The target is a probable Fe(2+)-trafficking protein from Myxococcota: MSERLVKCIKLGREAPGMDRPPFKGELGQRLYDNVSKEAWRQWLEHSKMLINEYRLDMTHPAHQKTWFAECEKYFFGEGSEVPKEFKPVGEGGEDQK

The starting design is an 82-residue minibinder: SFLIFFELFSDSILRIVRRVIRILQSGRYDEEARDEAVSLLRELRRIAKRSGDDDDDSEQAELAYIFFYRVVRKNFGVNLDD

Here is the predicted structure of the unmutated complex.
């Protein structure tokens, strides 16, 4: 059986892509185009550690945003740095780096 | 945001996740709400422990469990360590 191959940005090689975008929107489509099934599974395992370490409550919109920001950072190295525990960086409230 | 949860999960896992979210957002913490939330989380854990059955459902169930176990434990004062 022939699988759709993607040039997986995480593995650095061609590998079977996901069957569908993992979610709607620009990030979901970008993941679908650039991330293999294998790399997605690696992210899911990694994200379990993030949820536990950061004590995320996924019913809370800000915590949902953190999860998606970490997903984007994990694969693409983009987006703002997010503190590990949802704390502001410094007292000025700006995240310029 | 709530639609993104729908996209993360297969239909079988999503059915459970919707019930959990609905309970958590209801603001009701009576015994019936508690028992249903605990039952739903234990179902997710059971599915997650079937690692050789279906990789997508097992992984999704574990993720859903991790997403909600802390808030269910906090809101209802229950032990979910099984």
């Amino acid at each position: 059986m022939s699988e759709r191959l993607v040039k997986c940005i995480k593995l650095g090689r061609e590998a079977p892509g996901m069957d569908r975008p993992p979610f709607k929107g620009e990030l979901g489509q970008r993941l679908y185009d650039n991330v293999s099934k294998e790399a997605w599974r690696q992210w899911l395992e990694h994200s379990k550690m993030l949820i536990n370490e950061y004590r995320l409550d996924m019913t809370h919109p800000a915590h949902q945003k953190t999860w998606f920001a970490e997903c984007e950072k994990y694969f693409f190295g983009e987006g703002s740095e997010v503190p590990k525990e949802f704390k502001p960086v410094g007292e000025g409230g700006e995240d310029q780096k | 945001s709530f639609l993104i949860f729908f996209e993360l999960f297969s239909d079988s896992i999503l059915r459970i996740v919707r019930r959990v979210i609905r309970i958590l957002q209801s603001g009701r913490y009576d015994e019936e709400a508690r028992d249903e939330a605990v039952s739903l989380l234990r179902e997710l854990r059971r599915i997650a422990k079937r690692s050789g059955d279906d990789d997508d459902d097992s992984e999704q169930a574990e993720l859903a469990y991790i997403f909600f176990y802390r808030v269910v434990r906090k809101n209802f004062g229950v032990n979910l360590d099984d």

The site on the target combines helical residues (R41, L44, S47, K48, I51, N52, P61, Q64, W67 and F68) with two loop stretches, D19 to K24 and R55 to T59. The binder meets it mainly with helices 1 and 4.

Every structure and outcome here is a computational prediction, untested by experiment. Each round changes the reference, meaning the best binder so far, and is judged against it.

## Round 1: D56Q

The binder's D56 sits in a loop and has no consistent contact with the target. In terms of predicted binding, D56Q is neither a gain nor a loss. The glutamine just grazes target D19 and R20, and the binder settles into a somewhat different pose. The starting design remains the reference.

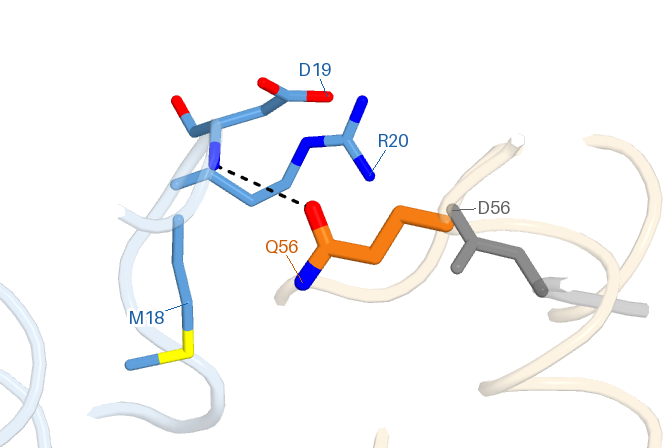
D56Q beside target M18, D19 and R20, with the old side chain in gray, the new one in orange and target residues in blue. Each close-up shows one of several predicted models, with close polar atoms joined by dashes; some don't hold up in repeat predictions, and the text doesn't count them.

## Round 2: E59R

E59, on binder helix 4, brushes target R41 and L44. In the E59R variant, modelled recognition of the target is intact. The arginine finds no regular partner, so reversing the charge at this marginal contact seems to matter little. The change is not kept.

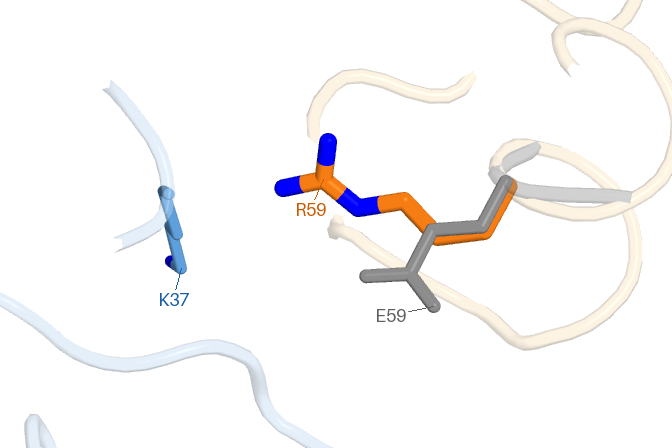
E59R with target K37, the old binder overlaid on the new pose.

## Round 3: I66L

On the same helix, I66 rests against target K48 and I51. Predicted binding after I66L remains comparable. Leucine holds both contacts and also reaches target L44. One medium-sized hydrophobic side chain apparently serves as well as the other, and I66 stays.

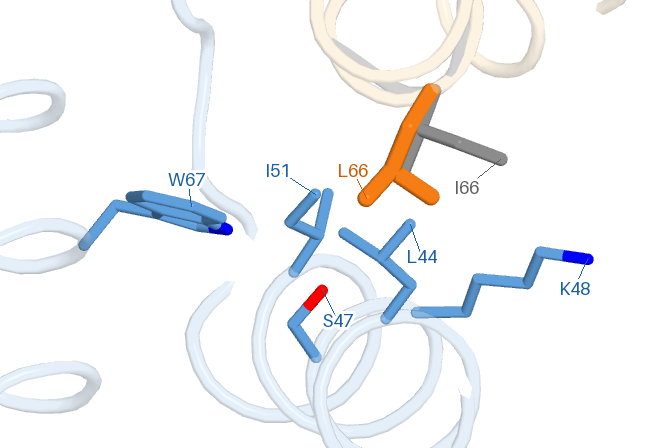
I66L among target L44, K48 and I51, the old binder overlaid on the new pose.

## Round 4: L8Y

L8, on binder helix 1, leans on target F23. Carrying L8Y, the binder forms a computed interaction that matches the reference's. Tyrosine spreads across target P21, F23 and K24, but the pose moves and binder F5 loses target M58. The gains and losses may cancel, and the reference stands.

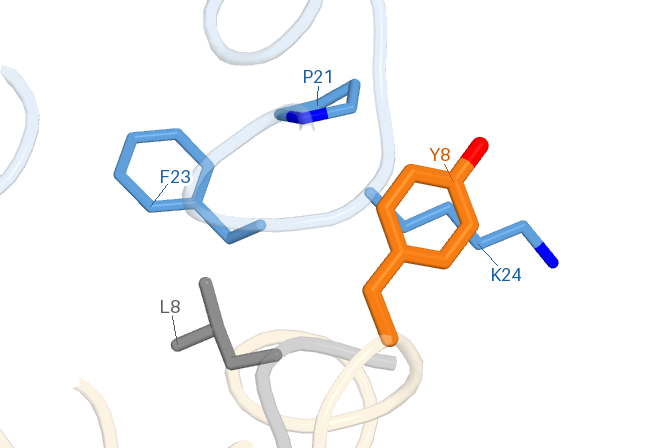
L8Y with target P21, F23 and K24, the old binder overlaid on the new pose.

## Round 5: F68L

The binder's F68, on helix 4, makes glancing contact with target M58 and T59. For predicted binding, F68L is no better and no worse. Leucine has no lasting target contact, which suggests the ring contributes little in this design. The change is set aside.

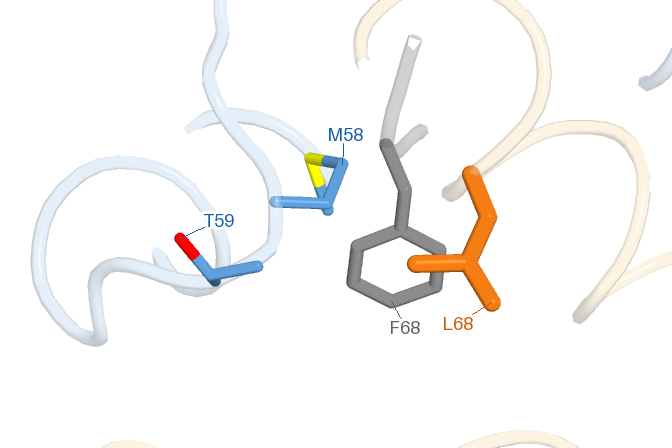
F68L near target M58 and T59.

## Round 6: F67L + F68E

The binder's F67 nestles against target I51, M58 and W67, while its neighbor F68 skims target M58 and T59. In the F67L + F68E variant, predicted recognition is far poorer, and the binder can no longer be placed with confidence. Shrinking F67 could leave a gap, and glutamate could be unwelcome beside a greasy patch, but this round cannot separate the two. Both are dropped.

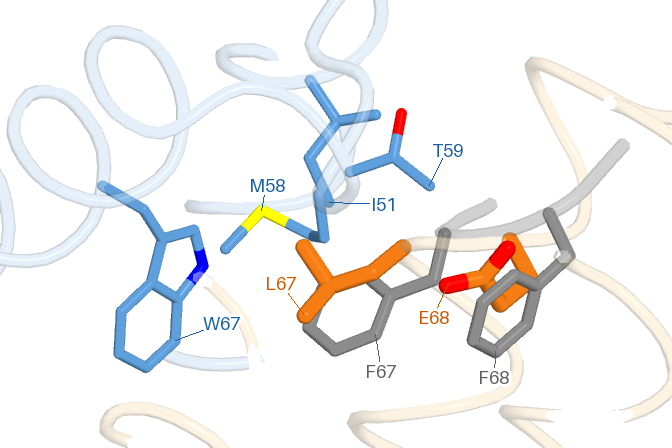
F67L + F68E with target I51, M58, T59 and W67.

## Round 7: L63K

L63, on binder helix 4, lightly touches target L44, S47, K48, I51 and W67. Modelled binding after L63K deteriorates sharply, with no reliable pose. Those contacts are light, but they surround the leucine with a largely nonpolar surface, where lysine would probably have to bury its charge. L63 stays.

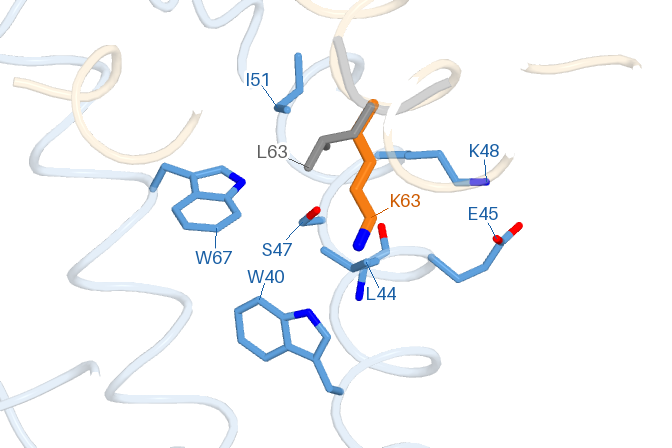
L63K among target L44, S47, K48, I51 and W67, the variant overlaid on the earlier pose.

## Round 8: E7Y

E7, on binder helix 1, lies against target K24. With E7Y, the predicted interaction is on a par with the reference's. Tyrosine turns to target P22 and F23, while binder L8 loses its contact with F23. This looks like one contact traded for another, and it is not adopted.

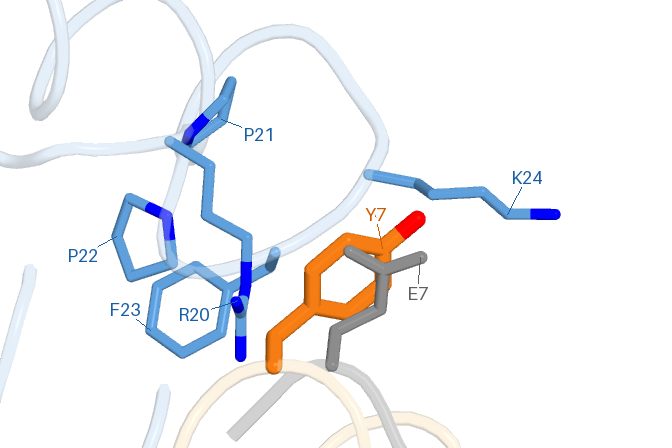
E7Y beside target P22, F23 and K24.

## Round 9: F5I

F5, also on helix 1, contacts target M58 and Q64. In terms of predicted binding, F5I is an improvement. Isoleucine keeps Q64 and gives up M58, and binder D56 gains a salt bridge with target R20. The smaller side chain may let the binder seat more comfortably, though the local contacts alone don't explain the gain. F5I becomes the reference.

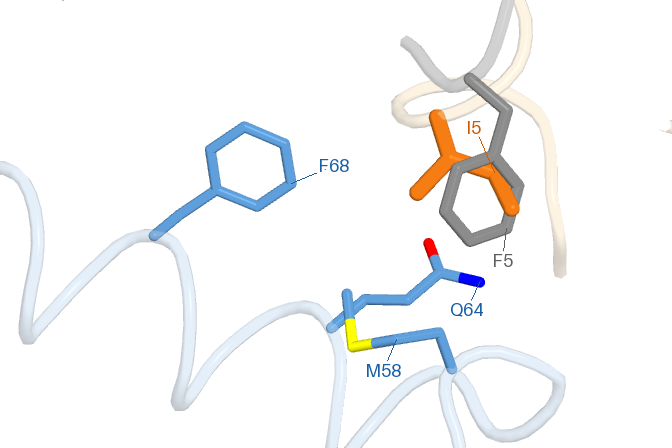
F5I with target M58, Q64 and F68.

## Round 10: I66D

In the new reference, binder I66 sits against target L44 and K48. In the I66D variant, computed recognition is much poorer. Aspartate forms a salt bridge with K48 but loses L44. Since leucine was tolerated here, the position probably needs hydrophobic bulk that an ion pair cannot replace. I66 is retained.

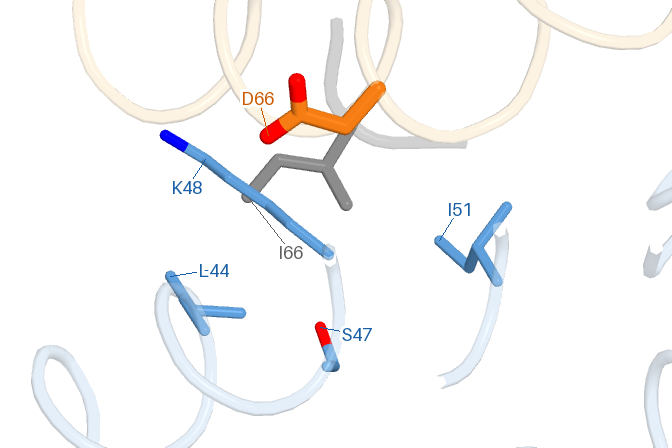
I66D facing target L44, S47, K48 and I51.

## Round 11: L3H + E7Q

The binder's L3, in the loop before helix 1, has no regular target contact, and E7 lies against target K24. Predicted binding after L3H + E7Q improves. Histidine touches target Q64 and hydrogen-bonds to it. Glutamine meets target F23 and hydrogen-bonds to the backbone of K24. Elsewhere, binder Q25 gains a hydrogen bond to the backbone of target T59. These polar contacts plausibly help, though neither change can be credited alone. Both enter the reference.

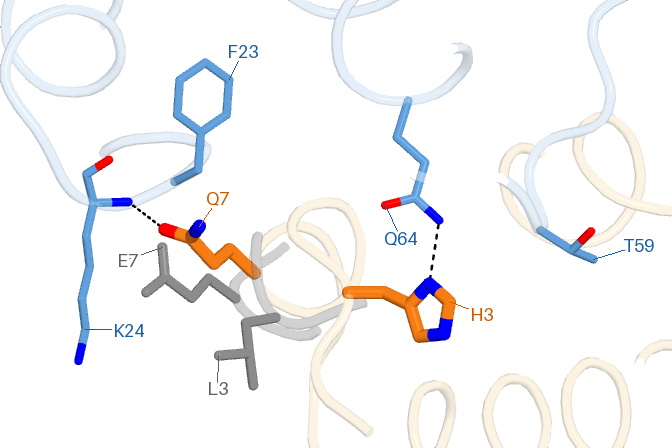
L3H + E7Q with target F23, K24, T59 and Q64.

## Round 12: I4N

I4, on binder helix 1, presses against target Q64 and F68, and its backbone hydrogen-bonds to Q64. Carrying I4N, the binder is expected to interact more weakly than the reference. Asparagine only grazes the two residues, and the hydrogen bond is gone. A polar side chain likely makes a poor partner for the target's F68 ring, so I4 stays.

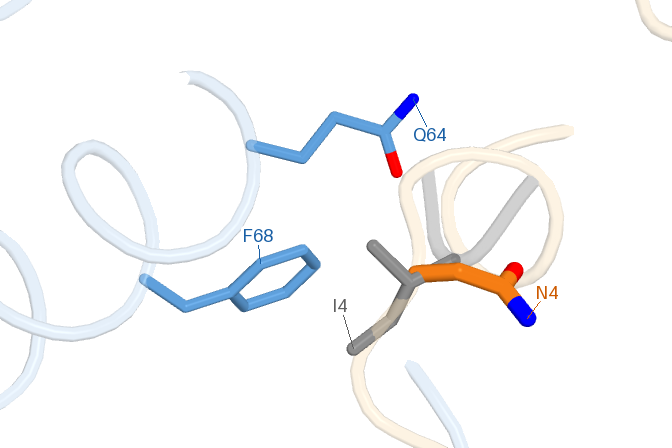
I4N next to target Q64 and F68.

## Round 13: Q25R

Q25, on binder helix 2, hydrogen-bonds to the backbone of target T59. Q25R leaves predicted binding about where it was. Arginine lies along T59 and hydrogen-bonds to target H60 instead, seemingly an even exchange. The reference keeps Q25.

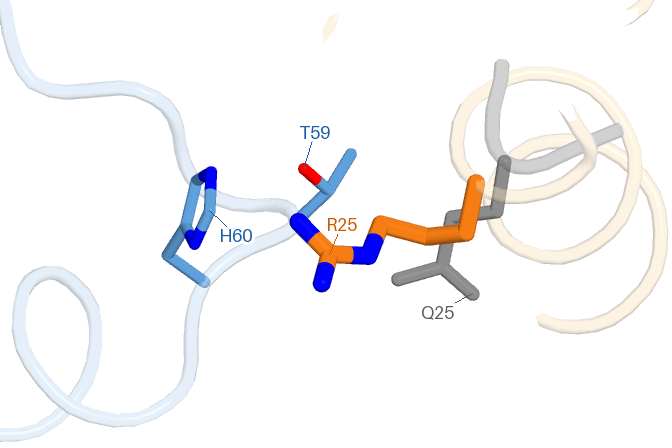
Q25R beside target T59 and H60.

## Round 14: F67P

The binder's F67 still contacts target I51, M58 and W67. In the F67P variant, modelled recognition is far poorer, and no trustworthy pose emerges. Proline removes the ring and tends to break helices, so it may damage both the contact and helix 4 itself. It is discarded.

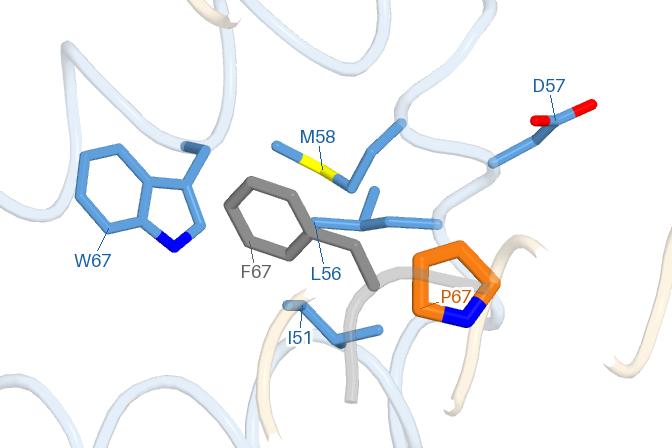
F67P with target I51, M58 and W67.

## Round 15: L24N + L63K

L24, on binder helix 2, touches target T59, and binder L63 now rests on target L44 and W67. Predicted binding after L24N + L63K falls steeply, leaving the binder's placement uncertain. L63K did the same alone in round 7, so it could account for the whole loss, and the effect of L24N is unknown. Neither is kept.

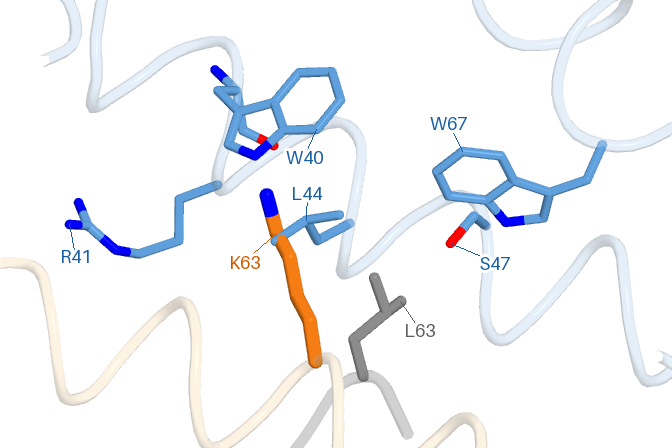
L63K among target W40, R41, L44, S47 and W67, the variant overlaid on the earlier pose.

## Round 16: V71D

V71, on binder helix 4, sits against target D57. With V71D, the computed interaction is weaker than the reference's. The new aspartate puts its negative charge close to that of D57, and repulsion is the likely cost. V71 stays.

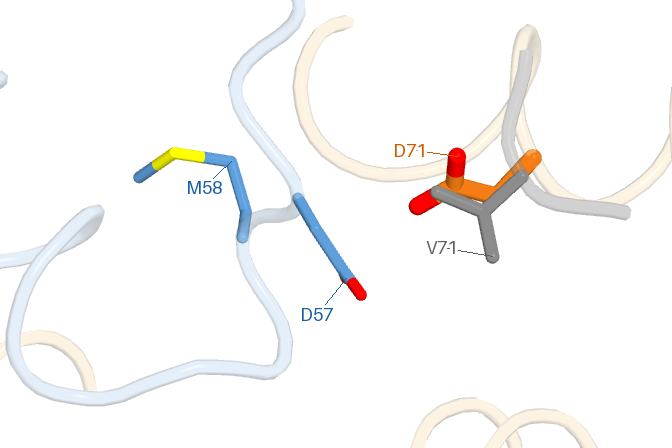
V71D near target D57 and M58.

## Round 17: L8A

By now, binder L8 reaches target F23, W67 and F68. In terms of predicted binding, L8A is a large step backward. Alanine keeps only F23, the pose moves, and binder E59 loses its salt bridge with target R41. Given that tyrosine was tolerated earlier, this aromatic cluster seems to need a sizeable side chain. The reference keeps L8.

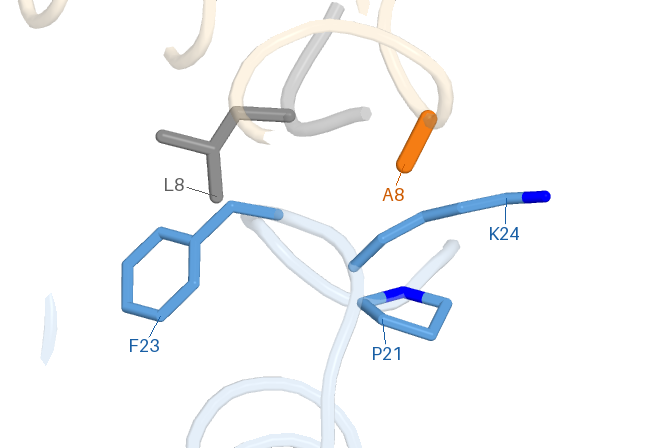
L8A with target P21, F23 and K24, the old binder overlaid on the new pose.

## Round 18: Q7K

The binder's Q7 touches target F23 and hydrogen-bonds to the backbone of target K24. In the Q7K variant, predicted recognition is better. Lysine itself hardly reaches K24, but the binder repositions. Its H3 gains target P61, its I5 gains target F68, and its L8 gives up target W67 while forming a backbone-to-backbone hydrogen bond with K24. The benefit probably comes from this new seating. Q7K joins the reference.

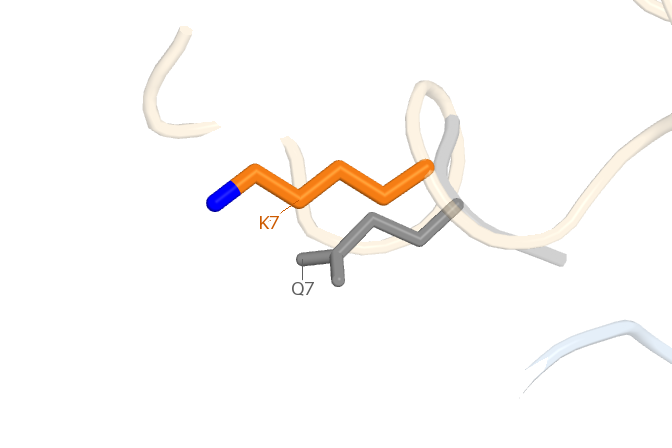
Q7K, the old binder overlaid on the new pose, with no target residue close enough to be drawn.

## Round 19: Q60E

Q60, on binder helix 4, skims target P22, F23 and K24. Modelled binding after Q60E deteriorates greatly. Glutamate makes a salt bridge with target R20, but the pose shifts and the three contacts gained in round 18 disappear. Binder D56 and E62 also end up near the target's acidic D19 and E45. The new ion pair seems to cost more than it brings, and Q60 stays.

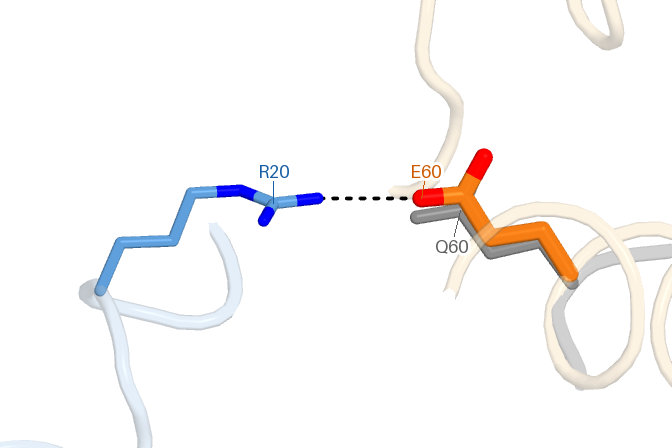
Q60E with target R20, the old binder overlaid on the new pose.

## The resulting design

The best design is the one from round 18, carrying L3H + F5I + E7K relative to the start: SFHIIFKLFSDSILRIVRRVIRILQSGRYDEEARDEAVSLLRELRRIAKRSGDDDDDSEQAELAYIFFYRVVRKNFGVNLDD

It is predicted to bind far better than the starting design, and its interface is modelled with confidence.

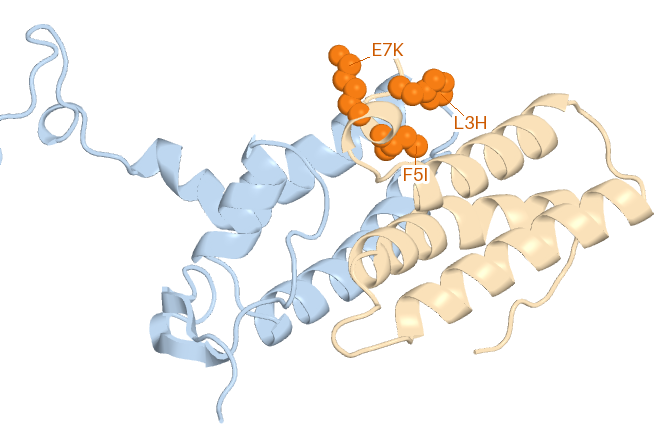
The whole final complex, with the target in pale blue, the binder in pale orange and side chains that differ from the start as orange spheres.

## What this target wants

The predictions favor a hydrophobic core built from two binder helices. On helix 1, I4 and I5 cover target Q64 and F68, and L8 meets target F23 and F68. Position 4 does better with isoleucine than asparagine, position 5 prefers isoleucine to phenylalanine, and position 8 needs bulk. On helix 4, L63 meets target F23 and W67, isoleucine or leucine at 66 covers target L44 and K48, and F67 lies against target M58, W67 and F68. Both variants that replaced F67 fared badly, although neither cleanly tests the need for its ring.

Around that core, the modelled interface uses polar contacts: binder H3 with target Q64, binder Q25 with the backbone of target T59, and the backbone of binder L8 with that of target K24. Lysine is the favored residue among those tried at position 7, apparently through the overall pose. Positions 25, 56 and 59 each accepted a different polar side chain.

The predictions argue against lysine at 63, aspartate at 66, alanine at 8, proline in helix 4, and an acid at 71 beside target D57. They also warn against trusting a salt bridge on sight: acids at 60 and 66 each made one, and both were predicted to bind far worse.